The starting design is a 73-residue minibinder with four helices, modelled against the competence protein TfoX from Burkholderiales. It sits mainly along a helix near the end of the target chain.

Target sequence: MSTKRTAPSSPGPRSSTRSSSRARKSPPSAPDSVAAELAAQLNLGPKSAQALVAAGITSLEELRSLGSVAAYVTAKQHTPAATLNLLWALEGALSSLPWQTVAHEHRTSLLLALEQYQNGG

Starting binder sequence: SRRRFERRLRRVLRRLRRKYLRRARAAPPDAPAAEARAAGAGGLTDAVIEREVRRQASDPVLYRRGRRLLGMQ

Predicted structure:
Amino acid sequence: MSTKRTAPSSPGPRSSTRSSSRARKSPPSAPDSVAAELAAQLNLGPKSAQALVAAGITSLEELRSLGSVAAYVTAKQHTPAATLNLLWALEGALSSLPWQTVAHEHRTSLLLALEQYQNGG
Amino acid sequence: SRRRFERRLRRVLRRLRRKYLRRARAAPPDAPAAEARAAGAGGLTDAVIEREVRRQASDPVLYRRGRRLLGMQ
Repeated sequence: MSTKRTAPSSPGPRSSTRSSSRARKSPPSAPDSVAAELAAQLNLGPKSAQALVAAGITSLEELRSLGSVAAYVTAKQHTPAATLNLLWALEGALSSLPWQTVAHEHRTSLLLALEQYQNGG
Repeated sequence: SRRRFERRLRRVLRRLRRKYLRRARAAPPDAPAAEARAAGAGGLTDAVIEREVRRQASDPVLYRRGRRLLGMQ
């Protein structure tokens, strides 16, 4: 049997026995369902959602826990084409602000926070 | 002091202009691209940097936050 069996090694009946299960976790939902939840957020679209998923950020809860700066840095590591527009979009999604407002009114504070994050400051 | 904050912030913004802001203009967002052009048109010229330095130094909330983020407490 394929055999997960021979795990093997004991006298008596096979232990893994009961191949009975398909109780394994399924693979994650299709990428479009995870990405669709992210892409439905204010400021975010399909490319932003793909960049987040590629970085292992697969829920709004996780994005909120990381914060915009950490999420941006992680996303850029996995999607080098990402730009500061992603940072504005992420902060706006978390703060319920259009990304244009973030870029206009909170740009300096976010750039300083990004600098501090990257330098360990 | 406020003048020391302004000098430090100006230096940081000039450094960050080279590092990041050129990229932000070169790659606008996807679906809201038309809206993005209006938001990204300004670039950080020296005049814009000076205006931003004054804005950050003149608002007490922004000033206190900026000092903290620059490590100037």

Binder residues L9, L69 and L70 gather around target L112, while binder L16 and Y20 cover neighbouring leucines on the target. Binder R15 pairs with target E115, and binder E52 and Q56 meet target T108. The binder's second helix rests against target W99 and Q100, and the loop before it reaches target K47, T83 and N85. All structures and binding outcomes described here come from computation, and none has been measured.

The first variant carries A24->Q, at a binder loop position where alanine has no consistent contact with the target. The substitution is predicted to destabilize the complex, so the starting sequence remains the working design. Glutamine does form a hydrogen bond to target N85, but that bond may not repay the cost of ordering a flexible polar side chain and stripping away its water.

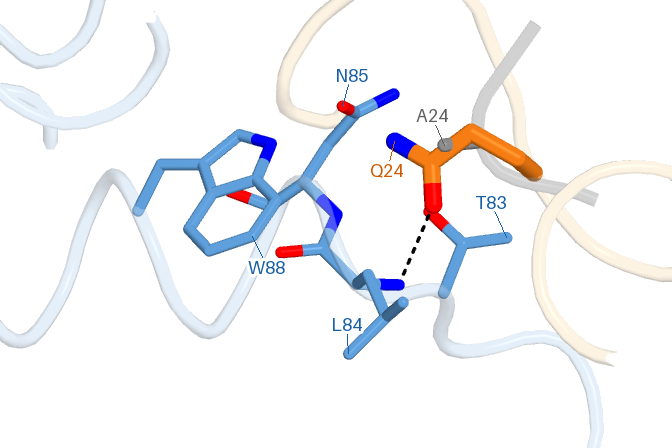
Binder A24->Q near target T83, L84, N85 and W88, with the old side chain in gray, the new one in orange and target residues in blue. Each close-up shows one of several predicted models, with close polar atoms joined by dashes; the text counts only contacts that most of the models share.

In the binder's first helix, R15->K replaces the arginine that forms a salt bridge with target E115. This is predicted to destabilize the complex severely, and the variant has no reliable modelled placement. Lysine keeps the positive charge, so the position probably depends on the longer reach of arginine or on its ability to offer a carboxylate two hydrogen bonds.

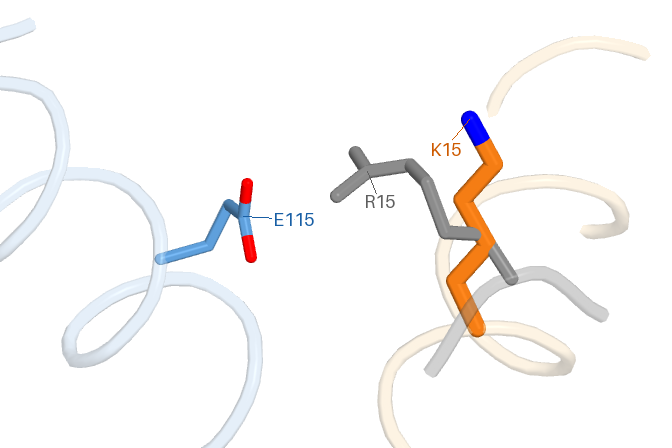
R15->K beside target E115, with the variant overlaid on the earlier design's pose.

A36->G removes a methyl group in the binder's second helix that only grazes target W99. The change is predicted to destabilize the complex and leaves the binding arrangement uncertain. Because the original contact is so light, the likelier cause is that glycine loosens the helix presenting binder E35 and A39 to the target.

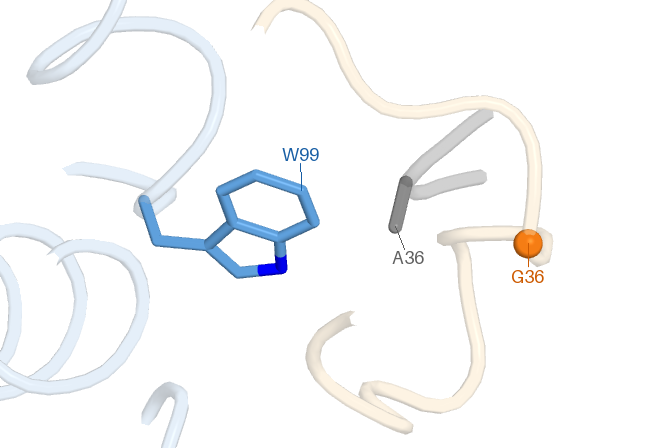
A36->G near target W99, with the variant overlaid on the earlier design's pose.

G40->A adds a methyl group in the following binder loop, where glycine makes no lasting target contact. Alanine here is predicted to destabilize the complex, and no dependable pose emerges. Contacts do not explain the result, although the loop may need a backbone conformation that glycine adopts more easily than alanine.

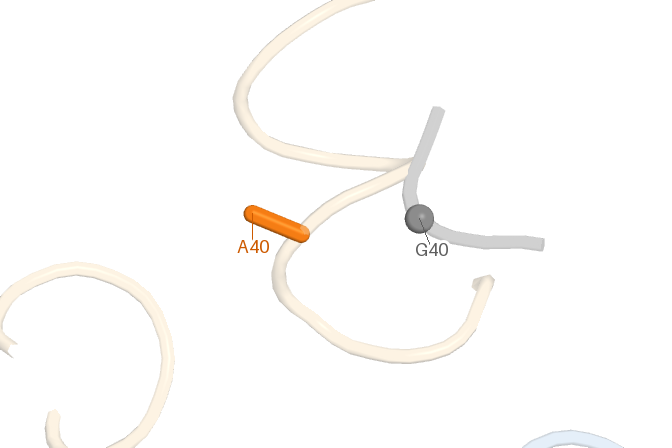
G40->A in the binder, with no target residue near enough to be drawn.

In the binder's third helix, Q56->F exchanges a glutamine lying against target T108 for an aromatic residue. The substitution is predicted to stabilize the complex and enters the working design. Phenylalanine touches the same threonine, so the gain seems to lie in the quality of the contact. A rigid, nonpolar ring can cover the threonine's methyl group without burying a polar amide.

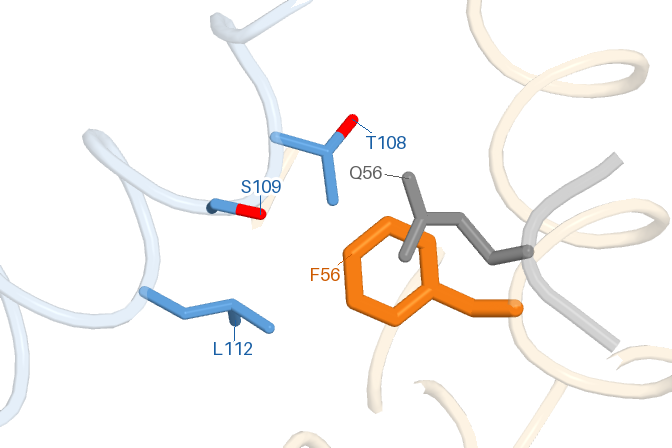
Q56->F with target T108, S109 and L112.

G66->W places a large ring in the binder's fourth helix, where glycine has no regular partner on the target. It is predicted to destabilize the complex and is not kept. Tryptophan contacts target S109, L112 and A113, and binder L69 gains a backbone hydrogen bond to target Q116 but loses its packing against target L112. The added bulk appears to displace an existing hydrophobic contact worth more than the new ones.

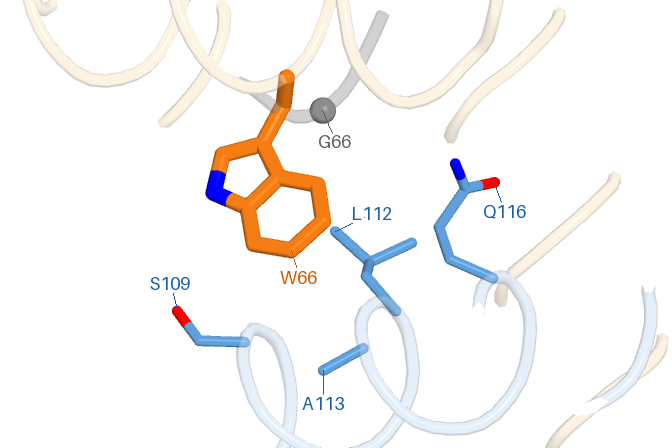
G66->W with target S109, L112, A113 and Q116.

F56->W enlarges the binder ring that rests on target T108. Predicted stability is essentially unchanged, and the working design retains phenylalanine. Tryptophan spreads across target T108, S109 and L112, which suggests that there is room for either aromatic residue but little to gain from the wider coverage.

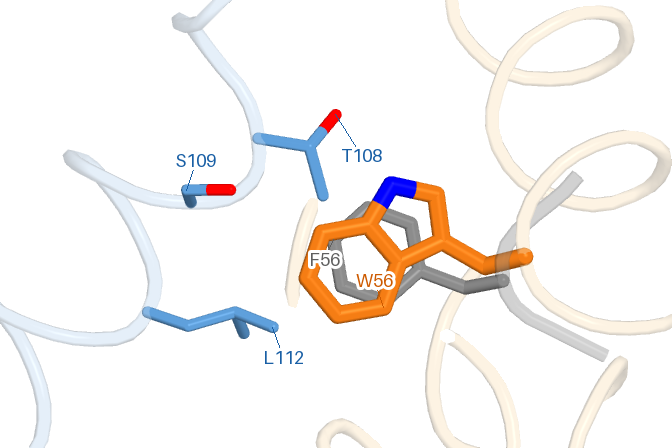
F56->W with target T108, S109 and L112.

L70->A shortens a leucine in the binder's fourth helix that lies against target L112. The truncation is predicted to destabilize the complex. Alanine scarcely reaches L112, and the lost hydrophobic cover probably outweighs two additions elsewhere: a hydrogen bond from binder K19 to target Q118, and contact between binder F56 and target S109.

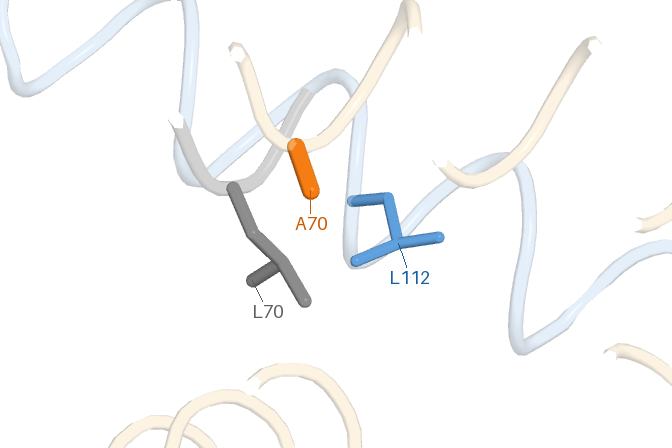
L70->A beside target L112.

Binder E52, in the third helix, forms a hydrogen bond with target T108, and E52->N makes this side chain shorter and neutral. The substitution is predicted to destabilize the complex greatly, with no well-defined pose remaining. Asparagine can also form hydrogen bonds, but it may lack the reach or the charge to engage the threonine hydroxyl as glutamate does.

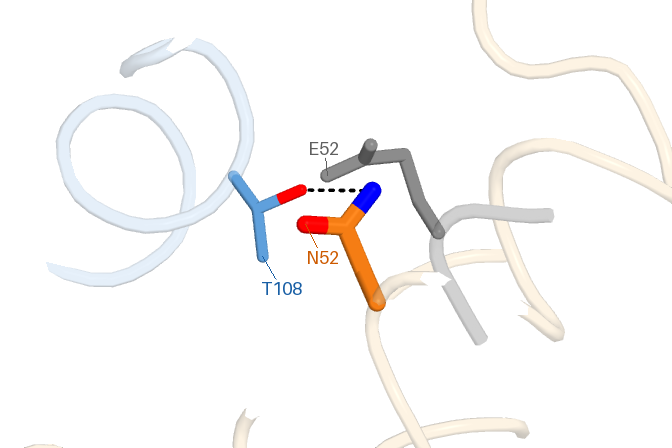
E52->N beside target T108.

E52->K replaces the same partner of target T108 with a long, positively charged side chain. This too is predicted to destabilize the complex sharply, and the binder cannot be placed with confidence. Length alone is apparently insufficient, as lysine's side chain cannot accept a hydrogen bond and may be repelled by nearby target R107. Together, the two variants point to a need for an acceptor with glutamate's reach.

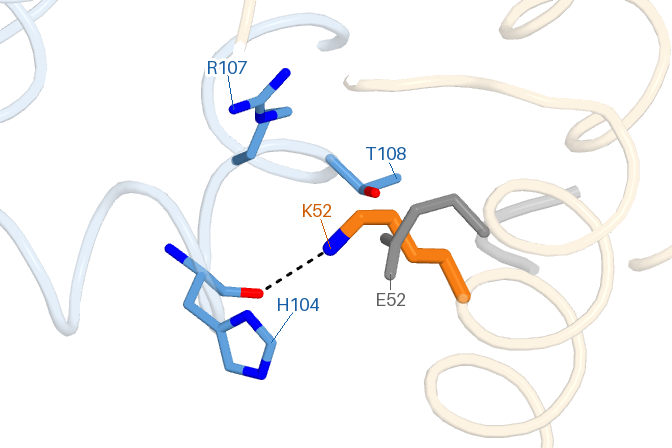
E52->K with target H104, R107 and T108.

V12->L lengthens a residue in the binder's first helix that has no persistent target contact. Leucine is predicted to destabilize the complex, even though it now touches target L112 and E115. The added contacts do not account for the loss, but one possibility is crowding around E115, where binder R15 and L16 already sit.

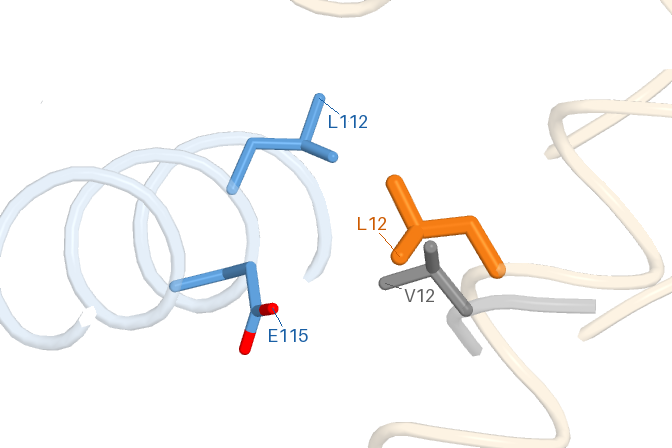
V12->L with target L112 and E115.

F56->K swaps the binder's ring over target T108 for a flexible, charged chain. The exchange is predicted to destabilize the complex strongly and yields no trustworthy pose. It likely removes useful nonpolar packing while bringing a charge to a partly covered site.

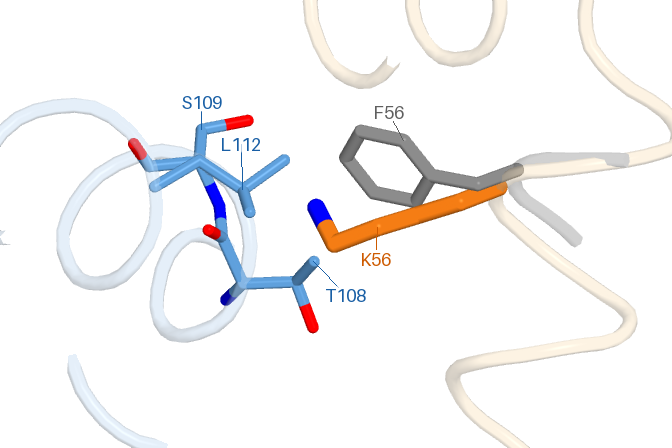
F56->K with target T108, S109 and L112, the variant overlaid on the earlier design's pose.

A24->P alters the binder loop alanine that lacks a steady contact with the target. Proline is predicted to stabilize the complex, and it joins F56 in the working design. It has no steady target contact either, but binder E35 gains a hydrogen bond to target W99 and binder F56 extends to target S109. Proline restricts the backbone and may hold the loop in a shape that seats the rest of the binder better. Given the glutamine result, conformation seems to matter more here than a direct bond.

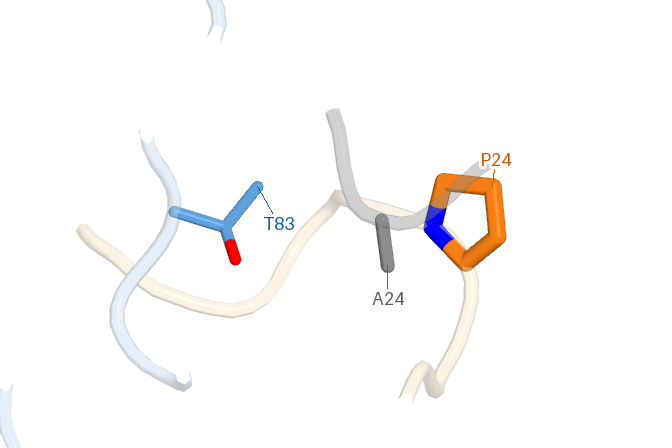
A24->P near target T83.

R55->M replaces an arginine in the binder's third helix that donates a hydrogen bond to the backbone of target E105. The substitution is predicted to destabilize the complex by a wide margin. Methionine finds no consistent partner, and neighbouring F56 loses its contact with target S109. The arginine probably tethers this part of the helix, a role that methionine's side chain cannot fill because it has no hydrogen-bond donor.

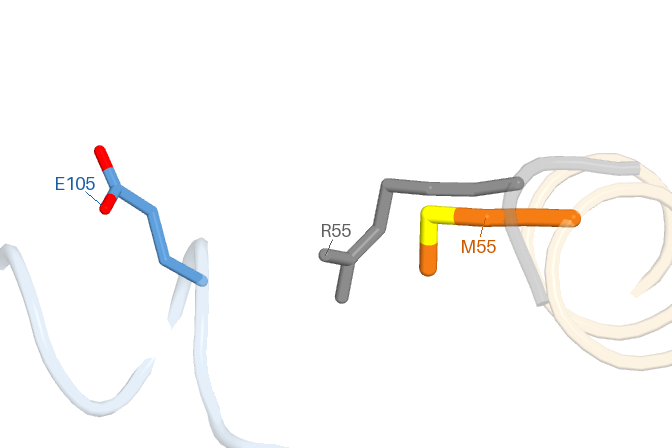
R55->M beside target E105.

L44->Y changes a binder loop leucine that only brushes target R107 and L111. It is predicted to stabilize the complex and is carried forward with P24 and F56. Tyrosine packs against both residues and forms a hydrogen bond to target T108, so its ring and hydroxyl plausibly suit this mixed nonpolar and polar patch. Binder L13, Y20 and E52 also gain packing against target L112, L111 and T108, respectively, while binder L69 loses contact with target A113. These shifts suggest a modest resettling along the target helix.

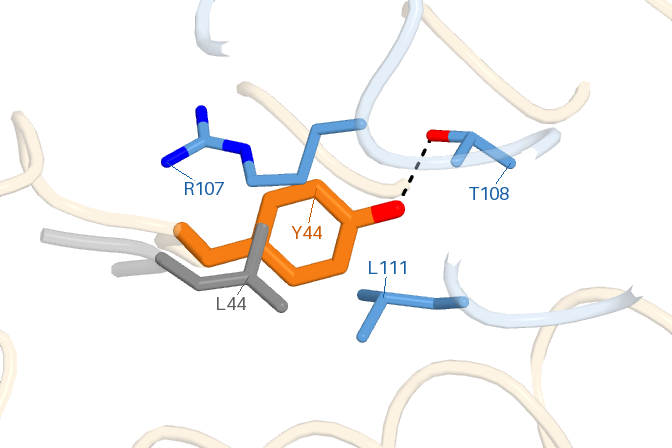
L44->Y with target R107, T108 and L111.

F56->Q restores the original glutamine where the binder's phenylalanine now covers target T108 and S109. The reversion is predicted to destabilize the complex markedly. Glutamine keeps only the T108 contact, binder L13 and L16 come away from target L112, and a salt bridge between binder K19 and target E115 is lost. The ring therefore appears to support the seating of the first helix as well as its own patch, and it stays in the working design.

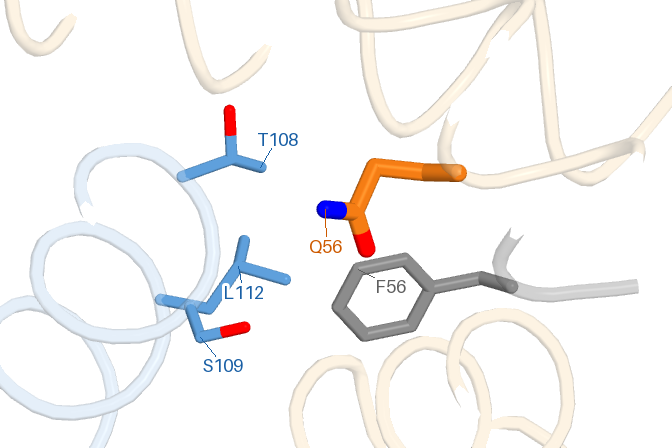
F56->Q with target T108, S109 and L112.

In the binder's second helix, E35->H replaces a glutamate that forms hydrogen bonds with target W99 and Q100 and also leans on W99. The change is predicted neither to stabilize nor to destabilize the complex appreciably, so glutamate is retained. Histidine packs against both residues without those hydrogen bonds, suggesting that ring contact can roughly compensate for them.

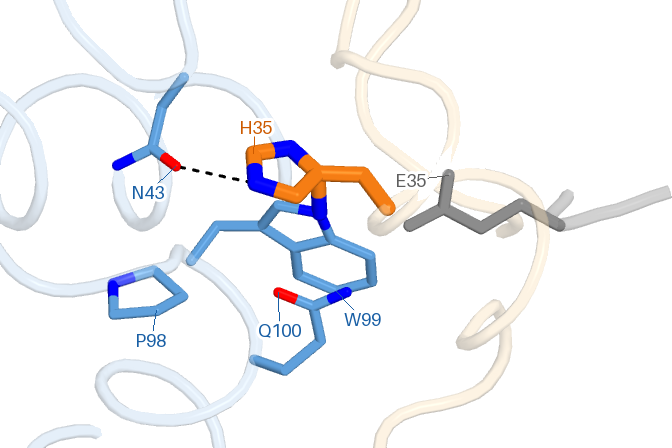
E35->H with target N43, P98, W99 and Q100, the earlier binder overlaid on the new pose.

The best design overall combines A24->P, L44->Y and Q56->F. Together these substitutions are predicted to stabilize the complex greatly relative to the start, and the interface is modelled with confidence.

Final binder sequence: SRRRFERRLRRVLRRLRRKYLRRPRAAPPDAPAAEARAAGAGGYTDAVIEREVRRFASDPVLYRRGRRLLGMQ

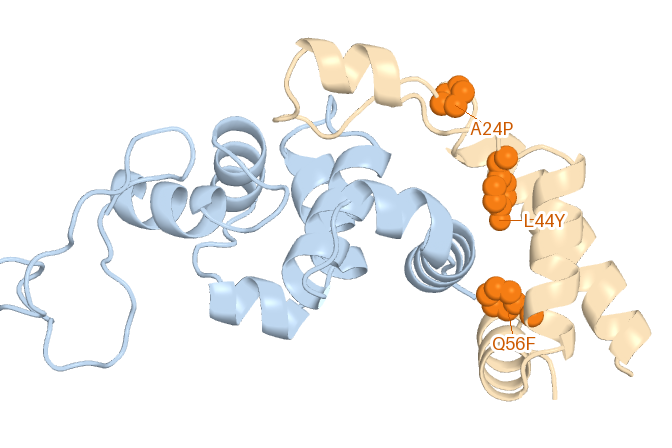
The whole final complex, with the target in pale blue, the binder in pale orange and side chains that differ from the start as orange spheres.

The predictions favor a binder that covers target T108, L111 and L112 with nonpolar side chains and secures that cover with well-placed polar bonds. In the final model, binder leucines 9, 13, 16 and 69 surround target L112, and binder Y20 spans target L84, L111 and L114. Binder position 56 does best with an aromatic ring, either phenylalanine or tryptophan, and position 44 with a tyrosine that both packs and forms a hydrogen bond. The most sensitive polar links are binder R15 to target E115, binder E52 to target T108 and binder R55 to the backbone of target E105.

A second patch, around target W99, N85 and K47, is served by binder residues 26 to 30, E35 and A39. Here the predictions favor proline at binder position 24, alanine at 36 and glycine at 40, probably for their effects on backbone shape, and they accept histidine at 35. They argue against disturbing the three polar links, even with a like-charged lysine at 15, and against putting glutamine or lysine at 56 or trimming the leucine at 70. They also disfavor leucine at 12, glutamine at 24 and tryptophan at 66, each of which adds target contact yet lowers predicted stability.